Nanobody variants against a CatB-related O-acetyltransferase

The target was a bacterial CatB-related O-acetyltransferase: MAGRDERKERDLAWLERNELRRVLPRYAIGRGSYGNPSVQFEDEGGVLVVGQFCSIAEGVQILLGGEHRADWVTTYPFNVRLRSAWGIAGHPRSKGDVVIGHDVWVGMDVVIMSGVTIGNGAVIGARAVVTRDVPAYGIVAGNPARLVRYRFEAETIARLQALAWWDWPDERIERFVPLMLSGDVAGFLRAAGG

The starting nanobody, numbered sequentially rather than by an antibody scheme, was: DVQLVESGGGLVQAGGSLRLSCAASGFTVSKYDLYWGRQAPGKGREWVSGILWYNGATAYASSVKGRFTISRDNAKNTLYLQMNNLKPEDTALYYCARADYSPYKSDYWGQGTQVTVSS

Every structure and binding outcome described here was predicted by computation, not measured.

The first variant combined N55Y in CDR2 with A99T and P103H in CDR3, and it ranked far lower than the starting design, which remained the template for further edits. The binder's Pro103 had rested against target Ala28, Ile29, Gly30, Val49 and Val50, while its Asn55 and Ala99 had made only marginal contact. Histidine might suit that nonpolar patch poorly, but the variant had no reliable pose, and no single edit could be blamed.

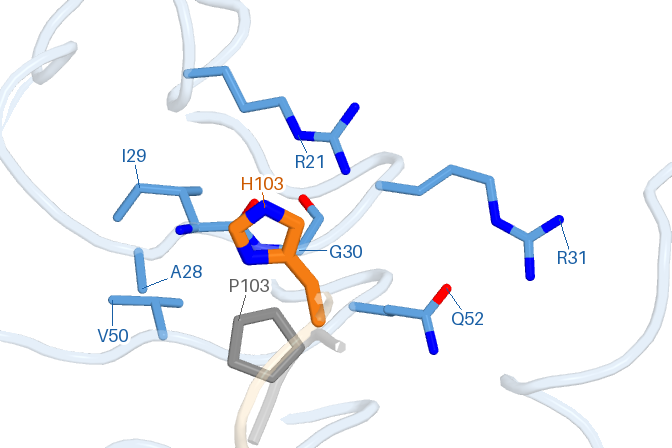
P103H near target Ala28, Ile29, Gly30 and Val50, with the old side chain in gray, the new one in orange and target residues in blue. Dashes in these pictures mark polar contacts in a single prediction; the text goes by what most predictions agree on, which may be fewer bonds.

S106K in CDR3 decreased predicted affinity and was dropped. Ser106 had grazed target Asp167, but the lysine found no stable partner despite its opposite charge. Elsewhere, the binder gained contacts with target Tyr150 and Ala154 but lost packing on Arg159 and Ala162, apparently an unfavorable exchange.

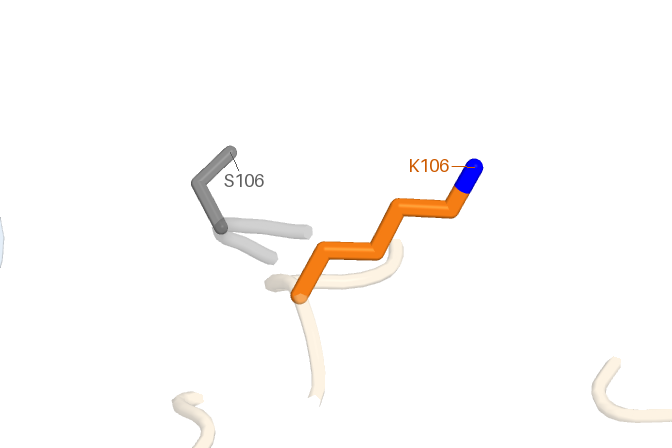
S106K, with the old binder laid onto the new pose and no target residue close enough to draw.

A99T alone brought a large predicted loss. Ala99 had lightly touched target Asn120 and Gln161, and with threonine the binder could not be placed confidently. There may be too little room here for a branched side chain. This edit was sufficient to account for the first variant's result, leaving the effects of N55Y and P103H unknown.

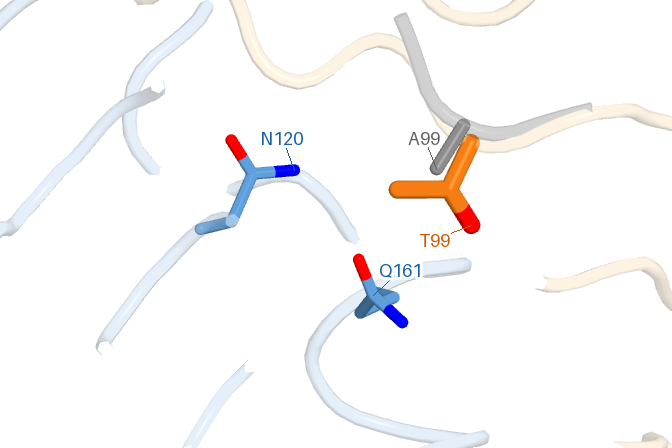
A99T near target Asn120 and Gln161, with the variant laid onto the earlier design's pose.

With L52Y in CDR2, the modelled interface deteriorated sharply, and the template stayed unchanged. Leu52 had lain against Ala154 and Ile157 on a target helix, whereas the tyrosine variant gave no dependable pose. Its long side chain, tipped with a polar hydroxyl, may have been hard to accommodate on this hydrophobic surface.

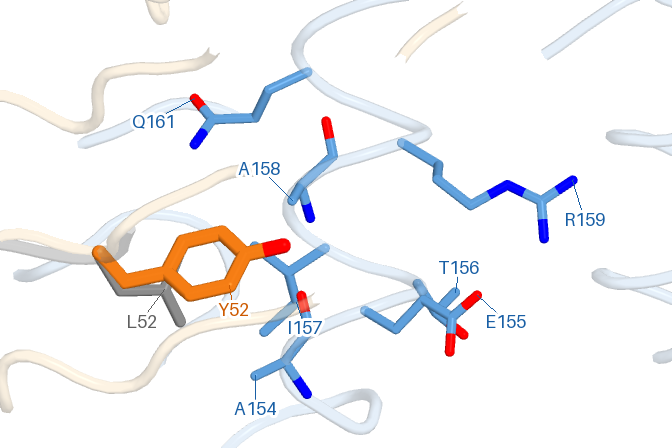
L52Y near target Ala154, Ile157 and Ala158, with the variant laid onto the earlier design's pose.

D107N in CDR3 increased predicted affinity, and this variant became the template. Asp107 had only brushed target Gln161 and Ala162, and the asparagine held no consistent contact. The salt bridge from binder Lys65 to target Glu155 disappeared, as did the packing of binder Pro103 on target Val50. The contacts did not explain the gain, although removing a negative charge near the target's Asp167 and backbone carbonyls may have helped.

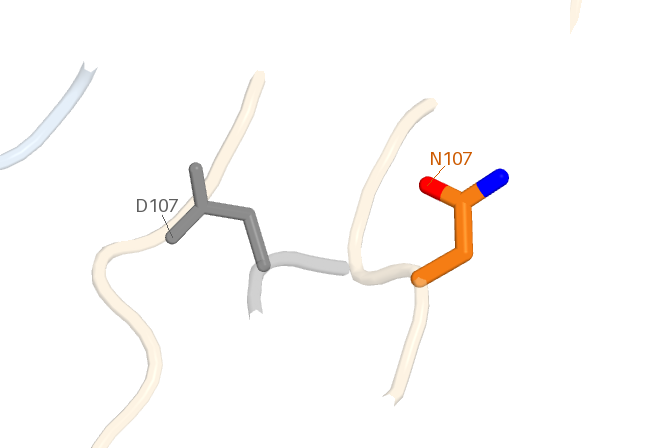
D107N, with the old binder laid onto the new pose and no target residue near enough to show.

L52F, N55D and K105N together gave a predicted gain, and all were carried forward. Phe52 kept the leucine's contacts with target Ala154 and Ile157 and also reached Ala158, suggesting that tyrosine's difficulty had been its hydroxyl more than its ring. Asp55, like the asparagine before it, skimmed target Tyr150. In CDR3, Lys105 had packed against target Asp167 and hydrogen-bonded to its backbone, while Asn105 made only glancing contact with target Gln52 and Asp167. The wider hydrophobic contact was a possible benefit, but the edits' contributions could not be separated.

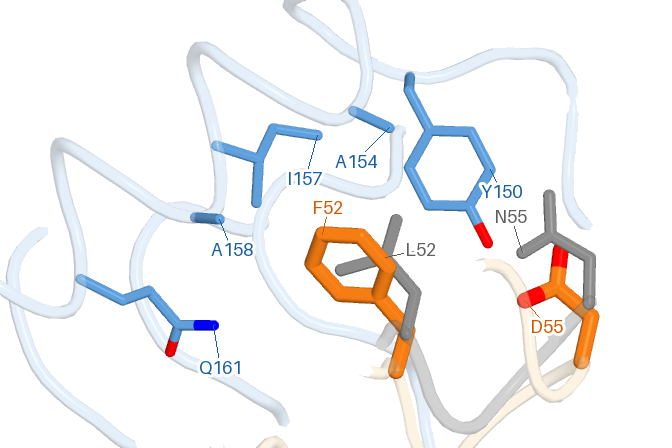
L52F and N55D beside target Tyr150, Ala154, Ile157 and Ala158.

N105S left predicted affinity about the same, so the template kept Asn105. The smaller serine gave up the faint contact with target Gln52 and still grazed Asp167, which suggested that the amide contributed little.

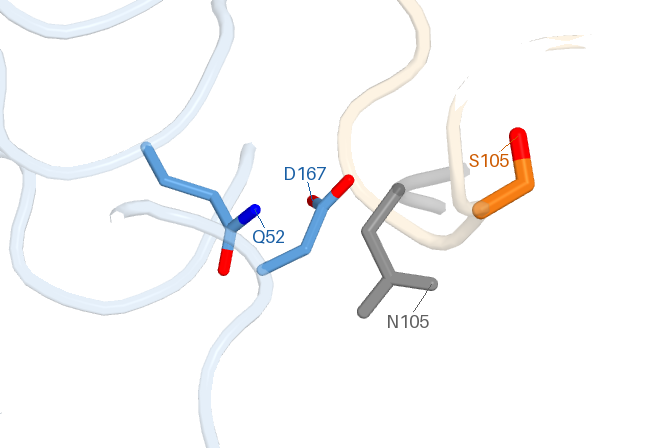
N105S beside target Gln52 and Asp167.

A variant pairing Y54V in CDR2 with D100H in CDR3 ranked far lower and was discarded. Tyr54 had covered target Pro135 and Leu147, and Asp100 had formed backbone hydrogen bonds with target His102 and Asn120. Valine may have been too short to replace the aromatic ring, or histidine may have disturbed the loop. Without a trustworthy pose or separate edits, the cause stayed open.

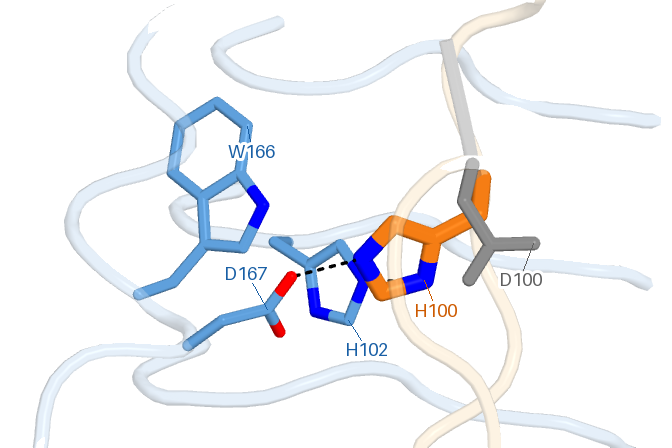
D100H beside target His102, Trp166 and Asp167.

N105Q ranked level with the template and was not adopted. The longer amide remained at the fringe of target Asp167 and no longer touched Gln52. Binder Ser106 gained a hydrogen bond to target Asp167, while binder Asp100 lost its backbone bond to target His102, changes that may have offset each other.

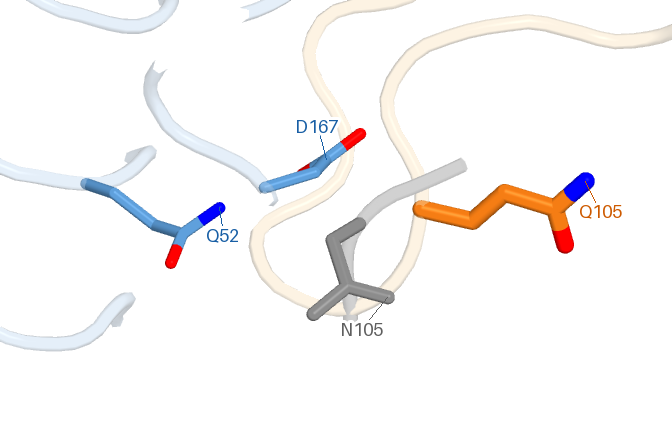
N105Q with target Gln52 and Asp167.

N107L produced a predicted loss, and Asn107 stayed. In the template, the asparagine lay loosely beside target Gln161, Ala162, Ala164 and Asp167. Leucine settled against Ala162, and binder Tyr35 moved from that residue to target Ala158 and Gln161. CDR3 also lost its backbone bond to target Asn120 and its packing on Val49. The new hydrophobic contact seemed to come at the expense of its neighbors.

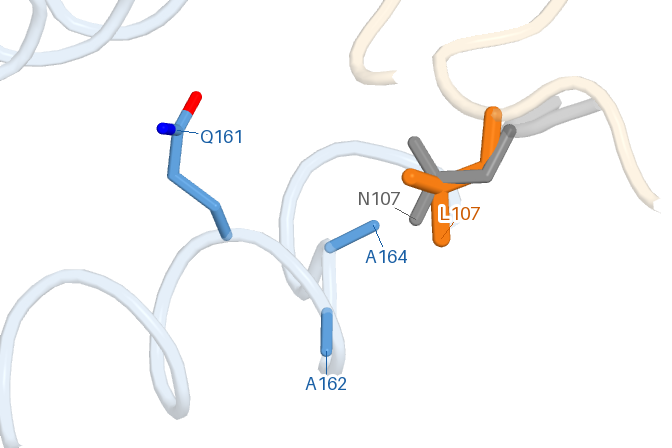
N107L beside target Gln161, Ala162 and Ala164.

N105G made no appreciable difference to the ranking, and the template was retained. Glycine lost the slight contact with target Gln52 but still brushed Asp167. Since asparagine, serine, glutamine and glycine all fared alike, this position appeared not to need a side chain.

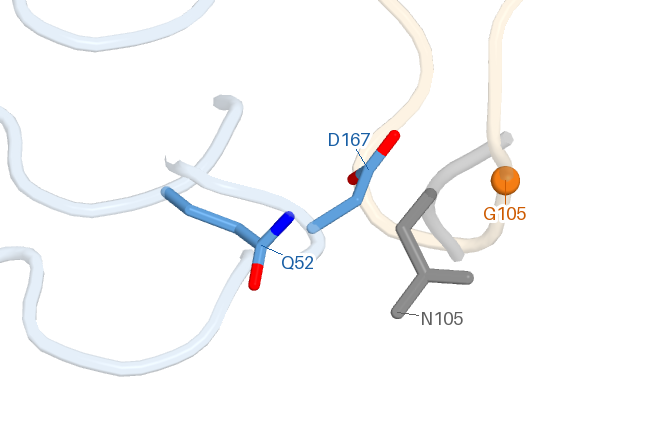
N105G near target Gln52 and Asp167.

The CDR3 edits D100I, P103S and S106T together greatly decreased predicted affinity and were not kept. In the template, Asp100 made backbone hydrogen bonds with target His102 and Asn120, Pro103 sat on target Ala28, Ile29 and Val49, and Ser106 had a backbone bond to target Asp167. No credible pose emerged for the variant. Removing the rigid proline while adding beta-branched residues could have reshaped the loop, though no edit was isolated.

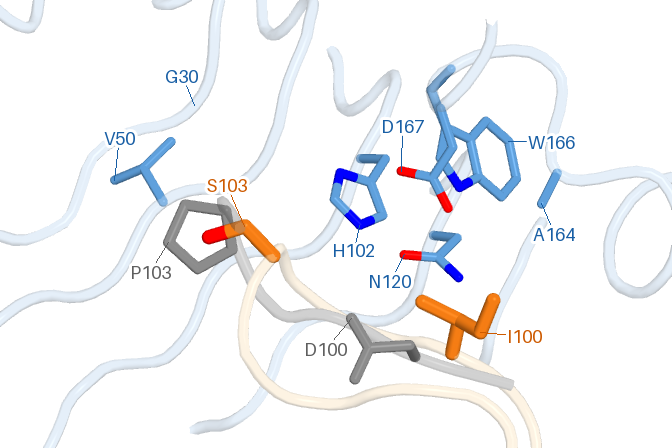
P103S and D100I among target Gly30, Val50, His102, Asn120 and Asp167.

When A59H in CDR2 was combined with N107R, the modelled interface deteriorated severely, and neither edit was retained. Ala59 had contacted target Ala154 and Glu155, but histidine kept only Ala154. Arg107 exchanged the asparagine's light contacts for packing on target Ala162. The pose shifted, adding contacts with target Tyr150, Ala154 and Ala158 but breaking the hydrogen bond from binder Asp33 to target Gln161. Binder Tyr35 and Trp47 also left target Ala162 and Arg159, respectively. Either bulkier side chain could have displaced the nanobody along the helix.

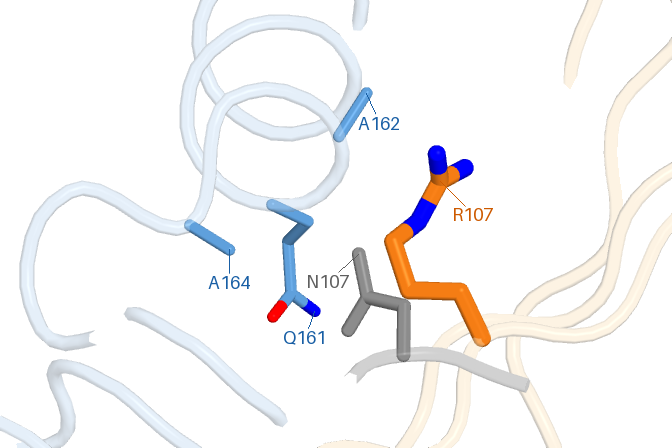
N107R beside target Gln161, Ala162 and Ala164.

With N107Q, predicted affinity was essentially unchanged, and the template kept asparagine. Where Asn107 had made only light contact, glutamine hydrogen-bonded to the backbone of target Gln161 and Ala162 and leaned on Ala162 and Ala164. A neutral amide of either length seemed to suit this site, but the extra contacts did not raise the rank.

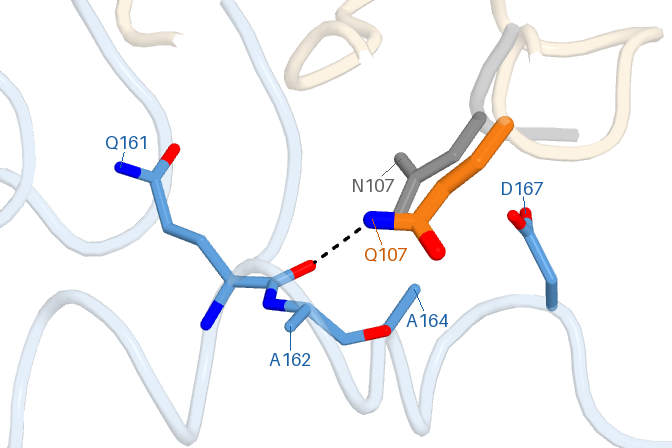
N107Q beside target Gln161, Ala162, Ala164 and Asp167.

D100Q ranked about even with the template and was not taken forward. Glutamine preserved the backbone hydrogen bonds with target His102 and Asn120. Binder Tyr101 added a backbone bond to that histidine, while binder Pro103 lost contact with target Val49. Position 100 thus appeared to work through backbone bonding, with no need for a negative charge.

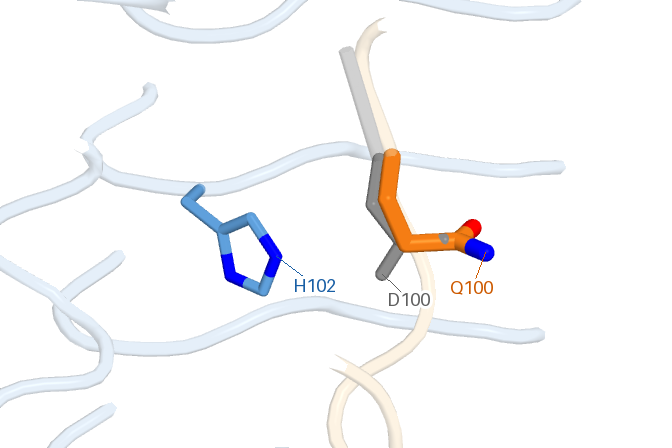
D100Q beside target His102.

Y104F with N107L, both in CDR3, led to a large predicted loss and was set aside. Phe104 lay on target Ala28 as the tyrosine had, and Leu107 replaced the asparagine's loose contacts with packing on target Ala162 and Ala164. The binder gained packing on target Gln161 and recovered the salt bridge to Glu155, but lost contact with Val49. Because N107L alone had cost less, the Tyr104 hydroxyl may have mattered, although the contacts did not show how.

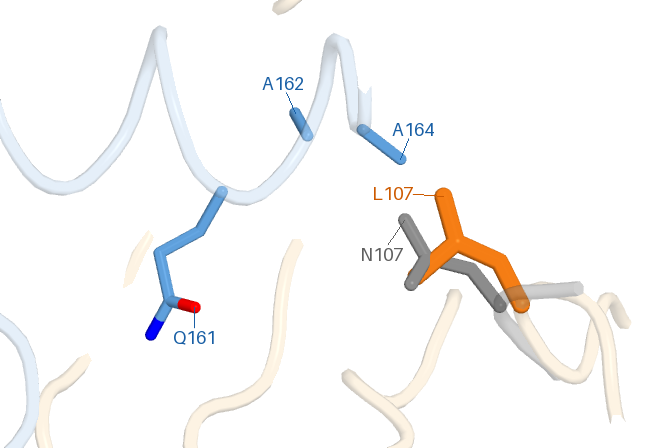
N107L with target Gln161, Ala162 and Ala164.

F52L together with D100S ranked higher and became the template. The restored Leu52 held target Ala154 and Ile157 but gave up Ala158. Ser100 kept the backbone bonds with target His102 and Asn120, and binder Pro103 lost target Val49. These contacts did not account for the predicted gain, and neither edit could be credited alone. A small, uncharged serine may have suited the loop, and phenylalanine's extra reach appeared dispensable.

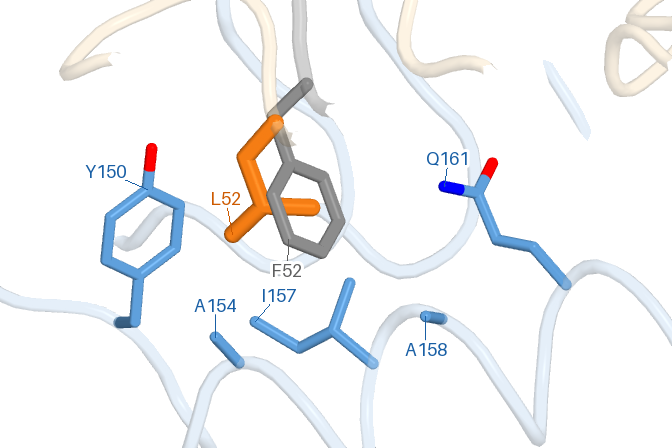
F52L beside target Tyr150, Ala154, Ile157 and Ala158.

The best design overall carried N55D, D100S, K105N and D107N, ranked far higher than the start and had a confidently predicted interface: DVQLVESGGGLVQAGGSLRLSCAASGFTVSKYDLYWGRQAPGKGREWVSGILWYDGATAYASSVKGRFTISRDNAKNTLYLQMNNLKPEDTALYYCARASYSPYNSNYWGQGTQVTVSS

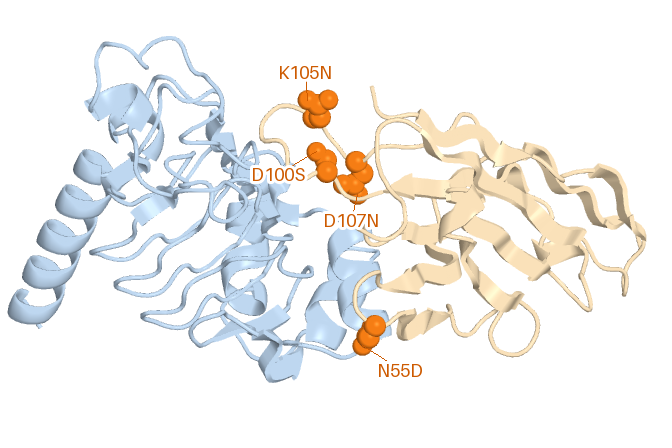
The whole final complex, with the target in pale blue, the binder in pale orange and the side chains that differ from the start as orange spheres.

The predictions favored a binder that met the target helix from Ala154 to Ala162 with mostly nonpolar side chains. Binder Tyr35, Trp47, Leu52 and Ala59 supplied that packing, and Asp33 added a hydrogen bond to target Gln161. Position 52 accepted leucine or phenylalanine. Nearby, the binder's aromatic Trp53 and Tyr54 covered target Asp133, Pro135 and Leu147.

In CDR3, the favored arrangement had a small Ala99 against target Gln161, with backbone hydrogen bonds from Ser100 to target His102 and Asn120 and from Ser102 to the same histidine. Binder Tyr101 spread over target Val99, Gly101, Thr117, Gly119 and Asn120, while binder Pro103 and Tyr104 met the target loop around Ala28. A neutral amide was preferred at binder position 107, where the final asparagine bonded to the backbone of target Gln161. Position 105 tolerated glycine or neutral polar residues.

The predictions argued against threonine at binder position 99, tyrosine at 52, lysine at 106, and leucine or aspartate at 107. Edits at 54, 59, 103 and 104 warranted caution, though they appeared only in combinations. Overall, the models favored preserving the helix packing and the CDR3 backbone bonds, and added contacts alone did not ensure a predicted gain.